# Changing a nanobody's interface with SecB

The target was the protein-export chaperone SecB from Chromobacterium.

Target sequence: MQLSPLQLERYHFNLGYVRARADHEASHDGDTESVIGVEMSEQLSWSDVESQDGKSYAPLKLYIALENKGEKKAPYDIAVEVEGVFQISPAFMKKEGWEEVFIINGASMLYTVIREYVLSFTSRAVSGPLMLPTMNFLDYVKKIPEAKEKAKALQEAEAKDAIAGGDIAP

Starting nanobody, numbered sequentially along the chain: QVQLVESGGGLVQAGGSLRLSCAASGFTFRPPYMAWYRQAPGKEREWVAAINTLTGDAKYADSVKGRFTISRDNAKNTVYLQMNSLKPEDTAVYYCYVNLRDEYWGQGTQVTVSA

Co-folded model of the target and the binder:
């Protein structure tokens, strides 16, 4: 078995917020499948590769939130952010398209950290364990933000932000 | 400290061209997307174009397709908007936009297209 060309050398949490909702209606059992249809926010960020002592490093930051602003609600409000530093092999960086592959795999690694953190914390929380769904980061890298035009002048006047207030434009 | 600085605006006759620049600084992490918005007098701010800073893929509002081109220089953390075949309807303040959990806006650059 060979080592991956991408090594998560270290990581830390910038934010680890999980709060049980007071308005959550108790389910019949402890089944953790109920997050389908709940809006999830994500923000992925990365920096350019930096070389130090002949090794290449790149940081990646992933933010995941359940803000419960949609019609379907999860039993918890969640906002979690992890920053990881990856060592990247020189051979991998020679391949065409390596940056996209790095971002996709690195994001998946950090998401697993976030998912386990949320499950572990909520397993002893009042509303029981919450398992975040599996996410497709391949589509995230290719997404281009688009802002929908706002039709209501009053909405625009009250909001300081233009159109795309969250991480994802329509 | 995060800053977005637009430049390249000015007065131009209809049919002319301008190139806008947006220099981004103070970001620890590269924004995954950068965009241009514009606001004409008495109108709501509207989206114009966006670019994926990793792949270079671009999207455009219907009103500017075929006339405007968004591009980037990742080494300078700068995004450009090449505006060709300008019309008086393109007269607006043009804003650079970044979303890194918080929204960041530039101060704007005035583009005026005379008939």
């Amino acid at each position: 078995m060979q080592l991956s060309p991408l090594q998560l050398e270290r990581y830390h949490f910038n934010l680890g917020y999980v709060r049980a909702r007071a308005d959550h209606e108790a389910s019949h059992d402890g089944d953790t499948e109920s997050v389908i249809g709940v809006e999830m926010s994500e923000q992925l960020s990365w920096s350019d590769v930096e070389s130090q002592d002949g090794k290449s490093y790149a940081p990646l930051k992933l933010y995941i939130a359940l803000e419960n602003k949609g019609e379907k609600k999860a039993p918890y409000d969640i906002a979690v952010e992890v920053e990881g530093v990856f060592q990247i092999s020189p051979a991998f960086m020679k391949k065409e398209g390596w940056e996209e592959v790095f971002i996709i795999n690195g994001a998946s690694m950090l998401y697993t950290v976030i998912r386990e953190y949320v499950l572990s914390f909520t397993s002893r929380a009042v509303s029981g364990p919450l398992m975040l769904p599996t996410m497709n980061f391949l589509d995230y890298v290719k997404k281009i933000p688009e802002a929908k035009e706002k039709a209501k002048a009053l909405q625009e006047a009250e909001a300081k932000d233009a159109i795309a207030g969250g991480d994802i434009a329509p | 400290q995060v800053q977005l600085v637009e430049s390249g605006g000015g007065l131009v006759q209809a049919g002319g061209s301008l190139r806008l620049s947006c220099a981004a600084s103070g970001f620890t992490f590269r924004p995954p997307y950068m965009a241009w918005y514009r606001q004409a007098p008495g109108k709501e701010r509207e989206w114009v174009a966006a670019i994926n800073t990793l792949t270079g893929d671009a999207k455009y509002a219907d009103s500017v397709k075929g006339r405007f081109t968004i591009s980037r220089d990742n080494a300078k953390n700068t995004v450009y908007l090449q505006m060709n075949s300008l019309k008086p309807e393109d007269t607006a303040v043009y804003y650079c936009y970044v979303n890194l959990r918080d929204e960041y806006w530039g101060q704007g650059t005035q583009v005026t297209v005379s008939a």

Everything said here about structures and binding came from computational predictions, and none of it was measured.

## 1. Pro32→Gly

With Pro32→Gly in the nanobody's CDR1 loop, predicted binding deteriorated versus the starting design, which remained the parent, the best design so far. Proline had rested against SecB Trp46. Glycine may have cost both that contact and some loop stiffness, but the candidate could not be placed reliably enough to tell.

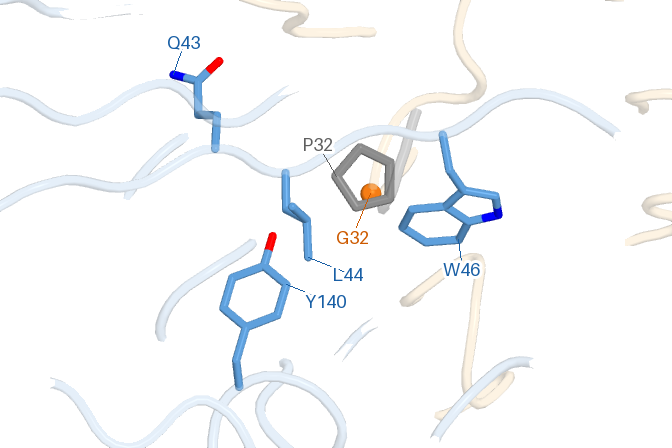
Pro32→Gly, with the old side chain gray, the new residue orange, and SecB Gln43, Leu44, Trp46 and Tyr140 blue. Throughout, dashed lines are the polar contacts of just the one model drawn; some don't hold up in repeat predictions, and the text doesn't count them.

## 2. Arg101→Lys

Due to Arg101→Lys in CDR3, the modelled interaction was undermined. Arginine had lain against SecB Gln43 and Tyr63 and formed a salt bridge with Glu81. Lysine kept the charge yet gave no dependable binding arrangement, suggesting that arginine's reach or flat guanidinium group mattered too.

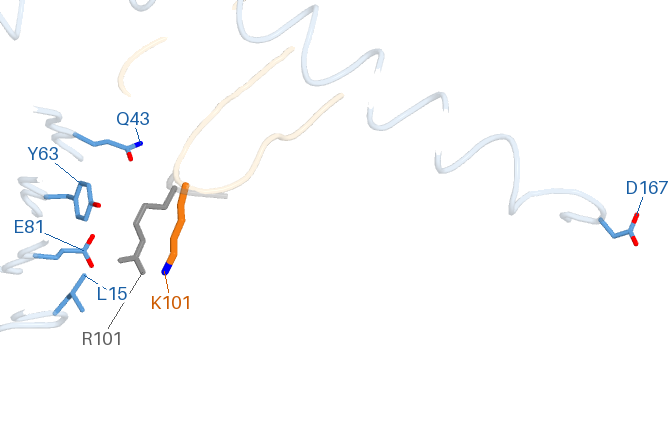
Arg101→Lys beside SecB Leu15, Gln43, Tyr63 and Glu81.

## 3. Asn52→Tyr, Asn99→His and Glu103→Leu

Swapped into the parent, Asn52→Tyr, Asn99→His and Glu103→Leu impaired predicted binding. In CDR2, Asn52 had hydrogen-bonded to the backbone of SecB Val141 and Lys143 and touched Ile144. In CDR3, Asn99 had only grazed SecB Gln43, and Glu103 had lacked a consistent partner. The new complex was too uncertain to show which change did the harm.

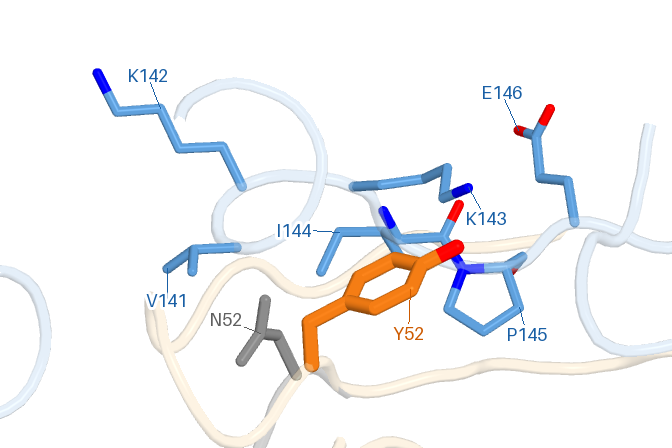
Asn52→Tyr laid onto the parent's pose, beside SecB Val141, Lys143 and Ile144.

## 4. Arg30→Lys, Pro32→Leu and Leu54→Phe

The candidate carrying Arg30→Lys, Pro32→Leu and Leu54→Phe was predicted to be a far better binder than the parent, and replaced it.

In CDR1, Lys30 preserved arginine's backbone pairing and packing with SecB Trp46 and its salt bridge to Asp48. Leu32 traded proline's contact with SecB Trp46 for Leu44 and Ile103, and made a backbone hydrogen bond with Leu44. Unlike proline, leucine has a backbone NH to offer a strand edge.

In CDR2, Phe54 still touched SecB Trp46, Glu99 and Ile103, but exchanged Glu100 and Val141 for the helical Trp98 and Phe102, plausible partners for an aromatic ring. The nanobody also shifted: its Thr53 gained packing and a hydrogen bond with SecB Trp46, its Phe29 reached SecB Ser47, and its Asn52 left SecB Ile144. No single change could be given the credit.

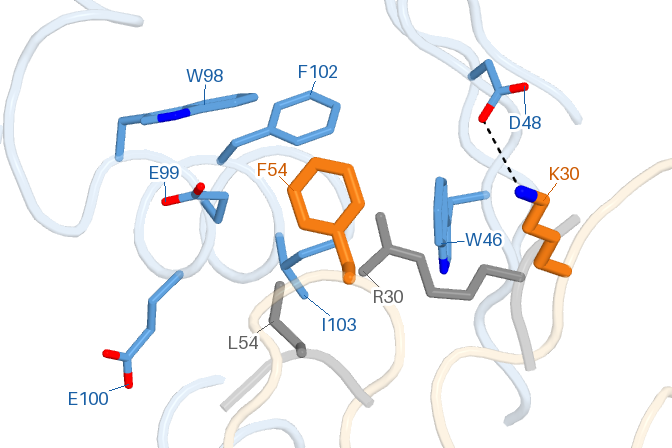
Leu54→Phe and Arg30→Lys with SecB Trp46, Asp48, Trp98, Phe102 and Ile103.

## 5. Tyr33→Asp

Under Tyr33→Asp in CDR1, interaction with SecB was predicted to be strongly disfavoured. Tyrosine had hydrogen-bonded to the backbone of SecB Val141 while lying against Ile144 and Pro145. Aspartate merely brushed SecB Lys143, and the nanobody moved. A short, charged side chain probably could neither cover this nonpolar patch nor replace the hydroxyl as a hydrogen-bond donor.

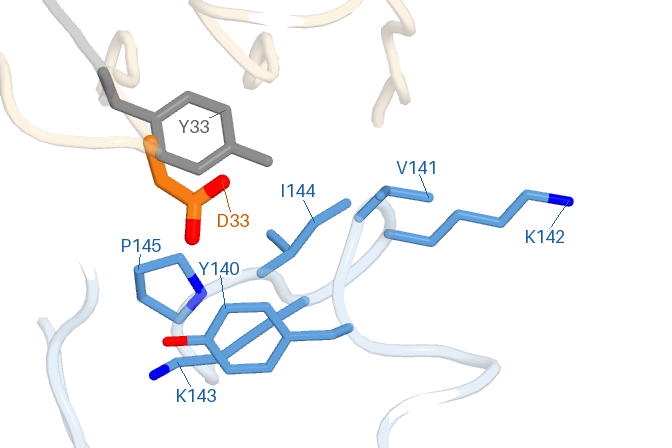
Tyr33→Asp beside SecB Tyr140 through Pro145.

## 6. Thr53→Ser, Thr55→Ser and Leu100→Tyr

With Thr53→Ser and Thr55→Ser in CDR2 and Leu100→Tyr in CDR3, computed binding held steady, so the parent was kept. Ser53 retained the hydrogen bond and packing with SecB Trp46, whereas Ser55 largely withdrew from SecB Glu99 and Glu100. Tyr100 firmed up leucine's faint contact with SecB Ser45 and hydrogen-bonded to Lys61. The gains and losses may have cancelled, or each may have mattered little.

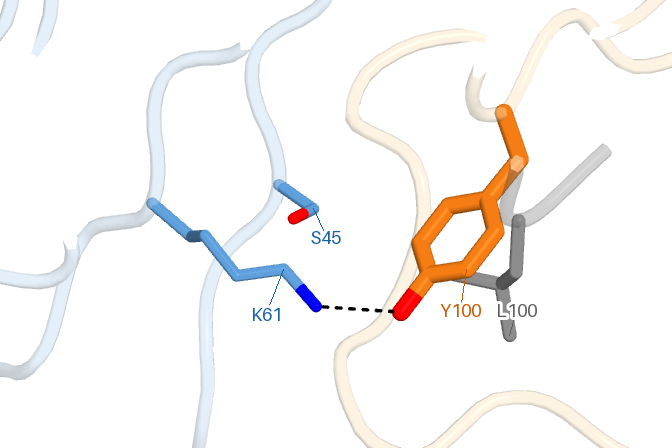
Leu100→Tyr beside SecB Ser45 and Lys61.

## 7. Phe29→Met, Lys59→Leu and Glu103→Asp

After Phe29→Met, Lys59→Leu and Glu103→Asp, the modelled interaction was essentially undisturbed, and the parent stayed. In CDR1, Phe29 had sat against the SecB sheet among Ser45, Trp46, Ser47, Pro59, Leu60, Lys61 and Glu83. Methionine, long and adaptable, reached all but Ser47. Leu59 in CDR2 kept lysine's contact with SecB Ile144, and binder position 103 remained peripheral. Elsewhere, binder Asn99 gained a hydrogen bond to SecB Gln43, while binder Lys30 lost its salt bridge.

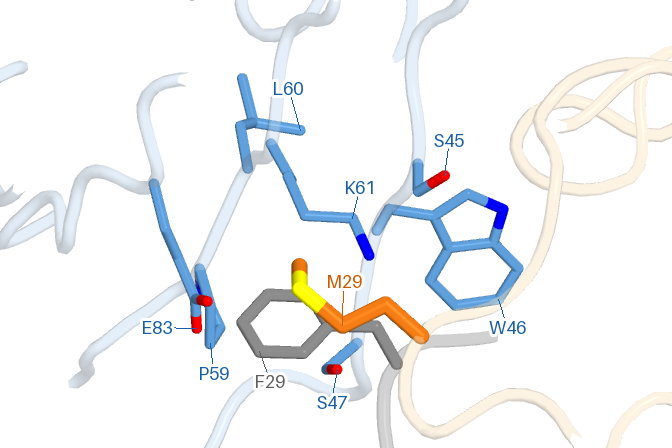
Phe29→Met among SecB Ser45, Trp46, Pro59, Lys61 and Glu83.

## 8. Lys30→Arg

Swapped into the parent, Lys30→Arg boosted predicted binding, and this candidate became the new parent. Both residues made the same backbone pairing and packing with SecB Trp46 and a salt bridge to Asp48, so those contacts did not explain the gain. A close approach of like charges, between binder Asp57 and SecB Glu100, disappeared and may have contributed. The reversion implied that candidate 4 had advanced through its other changes.

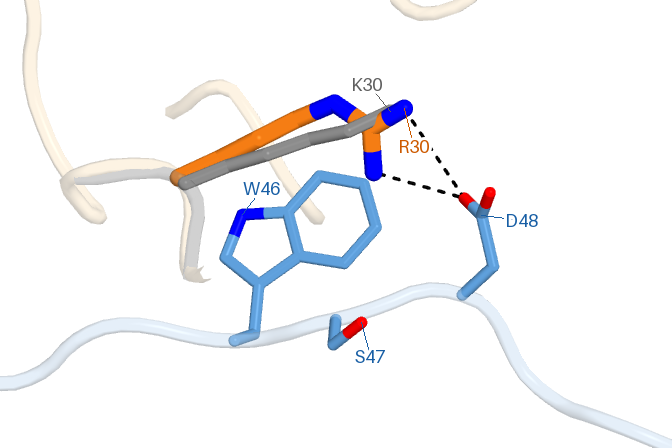
Lys30→Arg beside SecB Trp46, Ser47 and Asp48.

## 9. Lys59→Arg

The Lys59→Arg candidate was predicted to be about as good a binder as the parent and was not carried forward. Lysine had leaned on SecB Ile144, whereas arginine lay against SecB Lys142 and hydrogen-bonded to its backbone. Together with the leucine in candidate 7, this suggested a tolerant position.

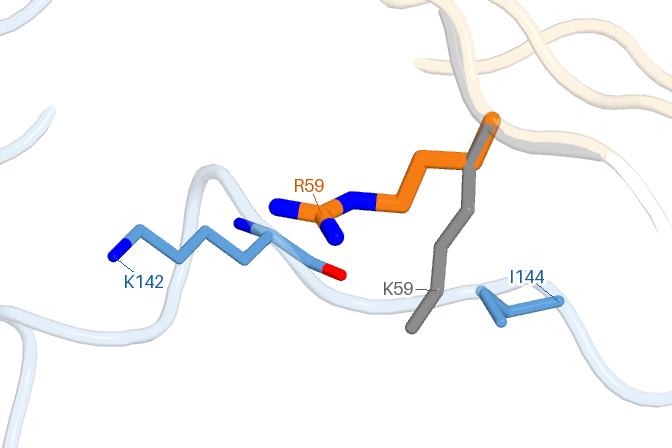
Lys59→Arg near SecB Lys142 and Ile144, with the parent laid onto the new pose.

## 10. Phe29→Trp, Arg30→Tyr and Arg101→Tyr

Under Phe29→Trp, Arg30→Tyr and Arg101→Tyr, the computed interaction was strongly disfavoured. Trp29 touched the same residues as phenylalanine. Tyr30 kept the backbone pairing with SecB Trp46 but replaced the Asp48 salt bridge with a hydrogen bond. Tyr101 made the same trade at SecB Glu81, keeping Tyr63 and losing Leu15. Giving up both charge pairs was a plausible cause, although tryptophan's bulk could not be excluded.

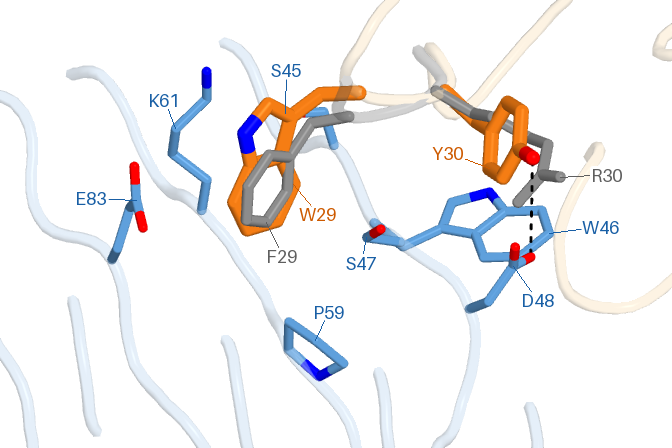
Phe29→Trp and Arg30→Tyr with SecB Trp46, Asp48, Pro59 and Lys61.

## 11. Phe29→Ser, Arg30→Lys and Asn99→Gly

With Phe29→Ser, Arg30→Lys and Asn99→Gly, predicted binding deteriorated versus the parent. Ser29 replaced the ring's broad packing with hydrogen bonds to SecB Ser45 and Lys61. Binder Lys30 kept arginine's contacts, and Gly99 scarcely reached SecB Gln43, against which asparagine had rested. Lost packing may have hurt, but candidate 8 had already shown lysine at position 30 to be less favourable on its own.

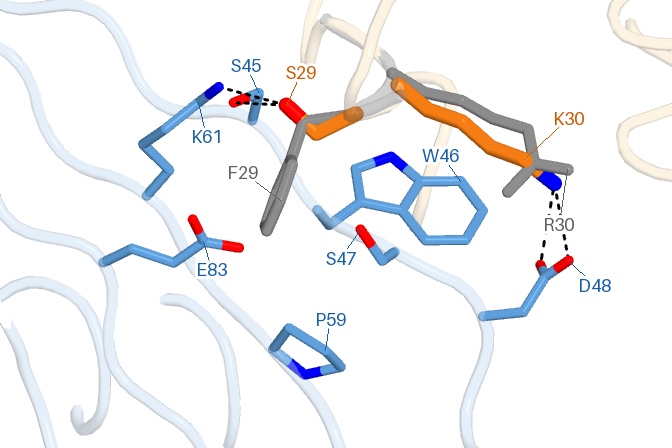
Phe29→Ser and Arg30→Lys with SecB Ser45, Trp46, Asp48 and Lys61.

## 12. Leu32→Ser

Due to Leu32→Ser, the modelled interaction was severely undermined. Leucine had nestled among SecB Leu44, Ile103 and Tyr140. Serine kept the backbone pairing and contact with Leu44, and added hydrogen bonds to that residue's backbone and to Tyr140, but no longer packed against Ile103 or Tyr140. Filling this hydrophobic space between strand and helices was apparently worth more than the added polar bonds.

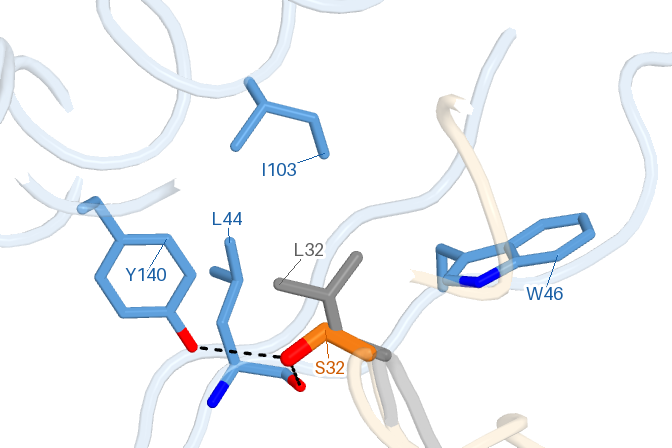
Leu32→Ser among SecB Leu44, Trp46, Ile103 and Tyr140.

## 13. Thr53→Leu, Phe54→Leu and Asn99→Pro

Introduced into the parent, Thr53→Leu, Phe54→Leu and Asn99→Pro greatly impaired predicted binding. Leu53 lost threonine's hydrogen bond and most of its contact with SecB Trp46. Leu54 gave up SecB Trp98 and Phe102, and Pro99 only skimmed SecB Gln43. The nanobody shifted, regaining some starting contacts while its Leu32 stopped packing against SecB Leu44 and Ile103. This hinted that CDR1 and CDR2 seated together, though no change was isolated.

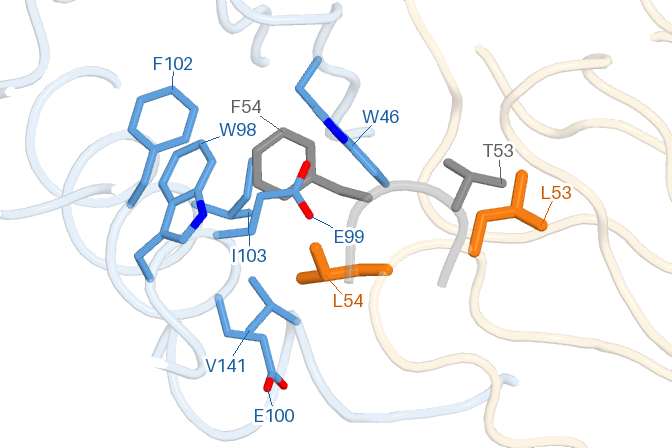
Phe54→Leu and Thr53→Leu with SecB Trp46, Trp98, Phe102 and Ile103.

## 14. Tyr33→Pro, Ala50→Gly and Glu103→Asp

The candidate with Tyr33→Pro, Ala50→Gly and Glu103→Asp was predicted to be a far worse binder than the parent. Pro33 still touched SecB Pro145 but lost Ile144 and the hydrogen bond to Val141. Gly50 in CDR2 also let go of SecB Ile144. Asp103 kept glutamate's hold on SecB Lys148 but not Ala147. Candidate 5 made the missing tyrosine a likely contributor, without clearing the other changes.

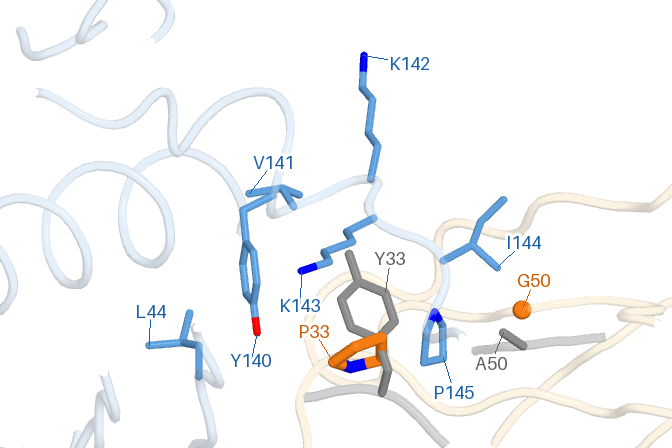
Tyr33→Pro and Ala50→Gly near SecB Val141, Ile144 and Pro145.

## 15. Phe29→Pro, Pro31→Ile and Asn99→Trp

Under Phe29→Pro, Pro31→Ile and Asn99→Trp, interaction with SecB was expected to be strongly disfavoured. Binder Phe29 had packed broadly against the sheet, Pro31 had lightly touched SecB Leu44 through Trp46, and Asn99 had met SecB Gln43. No trustworthy pose emerged, so a distorted CDR1 and crowding by tryptophan both remained conjecture.

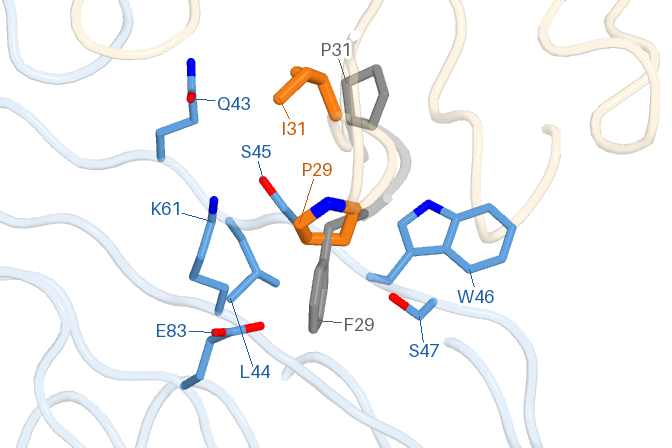
Phe29→Pro and Pro31→Ile beside SecB Leu44, Ser45, Trp46 and Lys61.

## 16. Phe29→Leu

With Phe29→Leu, computed binding deteriorated sharply versus the parent. Leucine reached all of phenylalanine's SecB partners except Leu60, and new contacts appeared elsewhere, including a salt bridge from binder Lys59 to SecB Glu146. The contacts did not account for so large a drop. Branched leucine may have fitted this surface less well than a flat ring or flexible methionine.

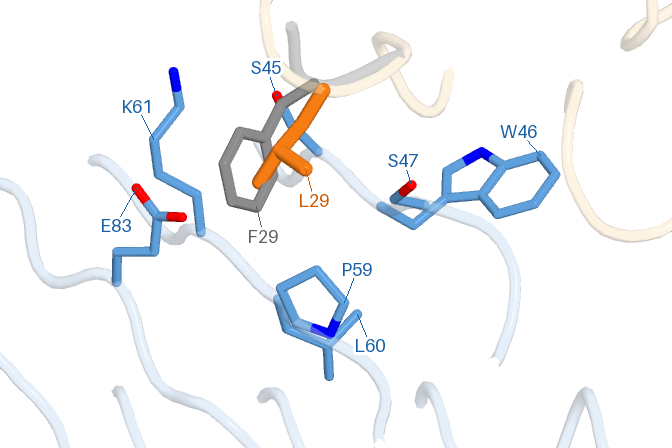
Phe29→Leu among SecB Ser45, Trp46, Pro59, Leu60 and Lys61.

## 17. Thr53→Pro, Tyr97→Trp and Arg101→Ile

Due to Thr53→Pro, Tyr97→Trp and Arg101→Ile, the predicted interaction was badly undermined. Thr53 had hydrogen-bonded to SecB Trp46, Tyr97 in CDR3 had rested on SecB Ala147, and Arg101 had paired with SecB Glu81 while touching Leu15 and Tyr63. Isoleucine could not supply that salt bridge, but without a reliable placement the individual effects stayed unresolved.

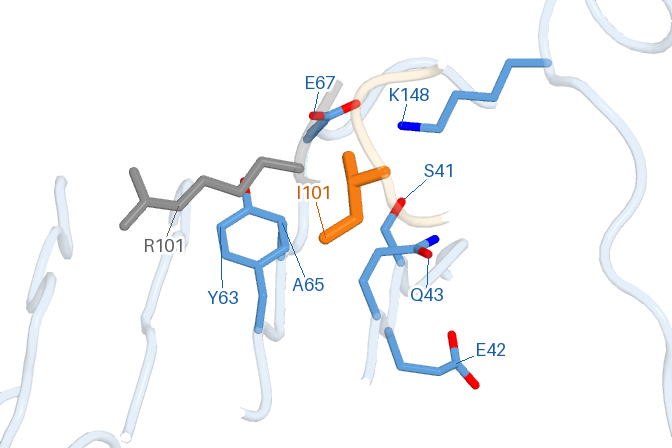
Arg101→Ile laid onto the parent's pose, near SecB Ser41, Gln43, Tyr63 and Ala65.

## 18. Phe29→Asn

Swapped into the parent, Phe29→Asn impaired predicted binding. Asparagine touched SecB Ser45 and Lys61 and hydrogen-bonded to Ser47 and Lys61, but lost the ring's contacts with Trp46, Pro59, Leu60 and Glu83. The polar bonds may have partly compensated, since the setback was milder than with leucine. Hydrophobicity alone did not explain this position's preferences.

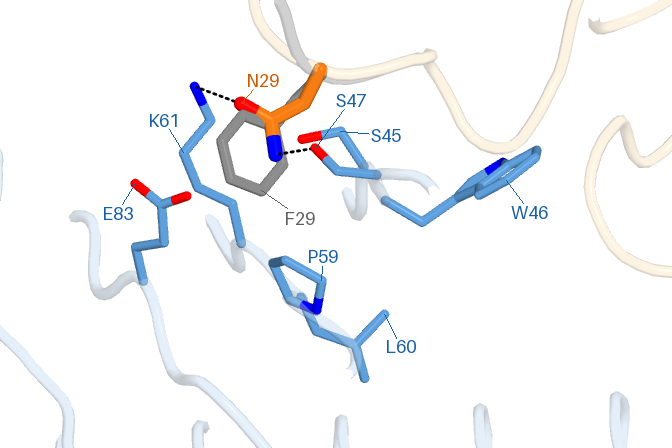
Phe29→Asn among SecB Ser45, Ser47, Pro59, Lys61 and Glu83.

## The best design

Candidate 8 was the best overall, predicted to bind far better than the starting nanobody through a confidently modelled interface. With Arg30 restored, it carried only Pro32→Leu and Leu54→Phe.

Final sequence: QVQLVESGGGLVQAGGSLRLSCAASGFTFRPLYMAWYRQAPGKEREWVAAINTFTGDAKYADSVKGRFTISRDNAKNTVYLQMNSLKPEDTAVYYCYVNLRDEYWGQGTQVTVSA

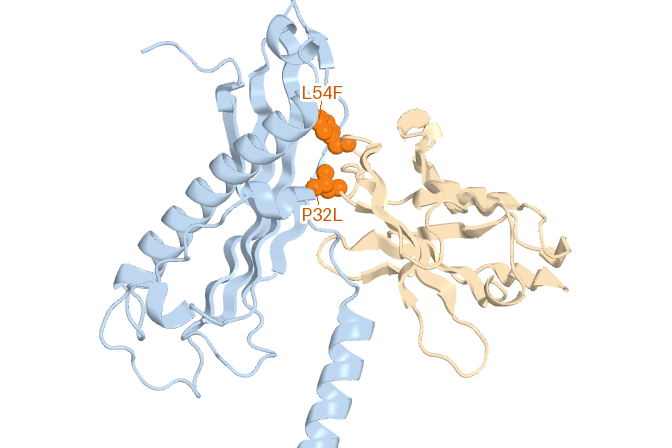
The final complex, with SecB pale blue, the nanobody pale orange, and the side chains from Pro32→Leu and Leu54→Phe as orange spheres.

## What SecB wanted from a binder

The predictions favoured a CDR1 that paired its backbone with SecB Leu44 and Trp46, supported by well-fitting nonpolar side chains. Binder position 29 preferred phenylalanine, with methionine tolerated in one combination, and position 32 preferred leucine against SecB Leu44, Ile103 and Tyr140. An aromatic ring at binder position 54, facing SecB Trp98 and Phe102, and a small hydroxyl-bearing residue at position 53 also appeared favourable, although neither was tested alone.

Around that core, the predictions favoured binder Tyr33 against SecB Val141, Ile144 and Pro145, and arginine over lysine at binder positions 30 and 101, opposite SecB Asp48 and Glu81. Binder positions 55, 59 and 100 seemed more forgiving.

The changes to avoid were small or polar replacements for Phe29, Leu32 and Tyr33, leucine at position 29, and loss of either arginine. In these models, extra hydrogen bonds did not make up for lost packing at the core.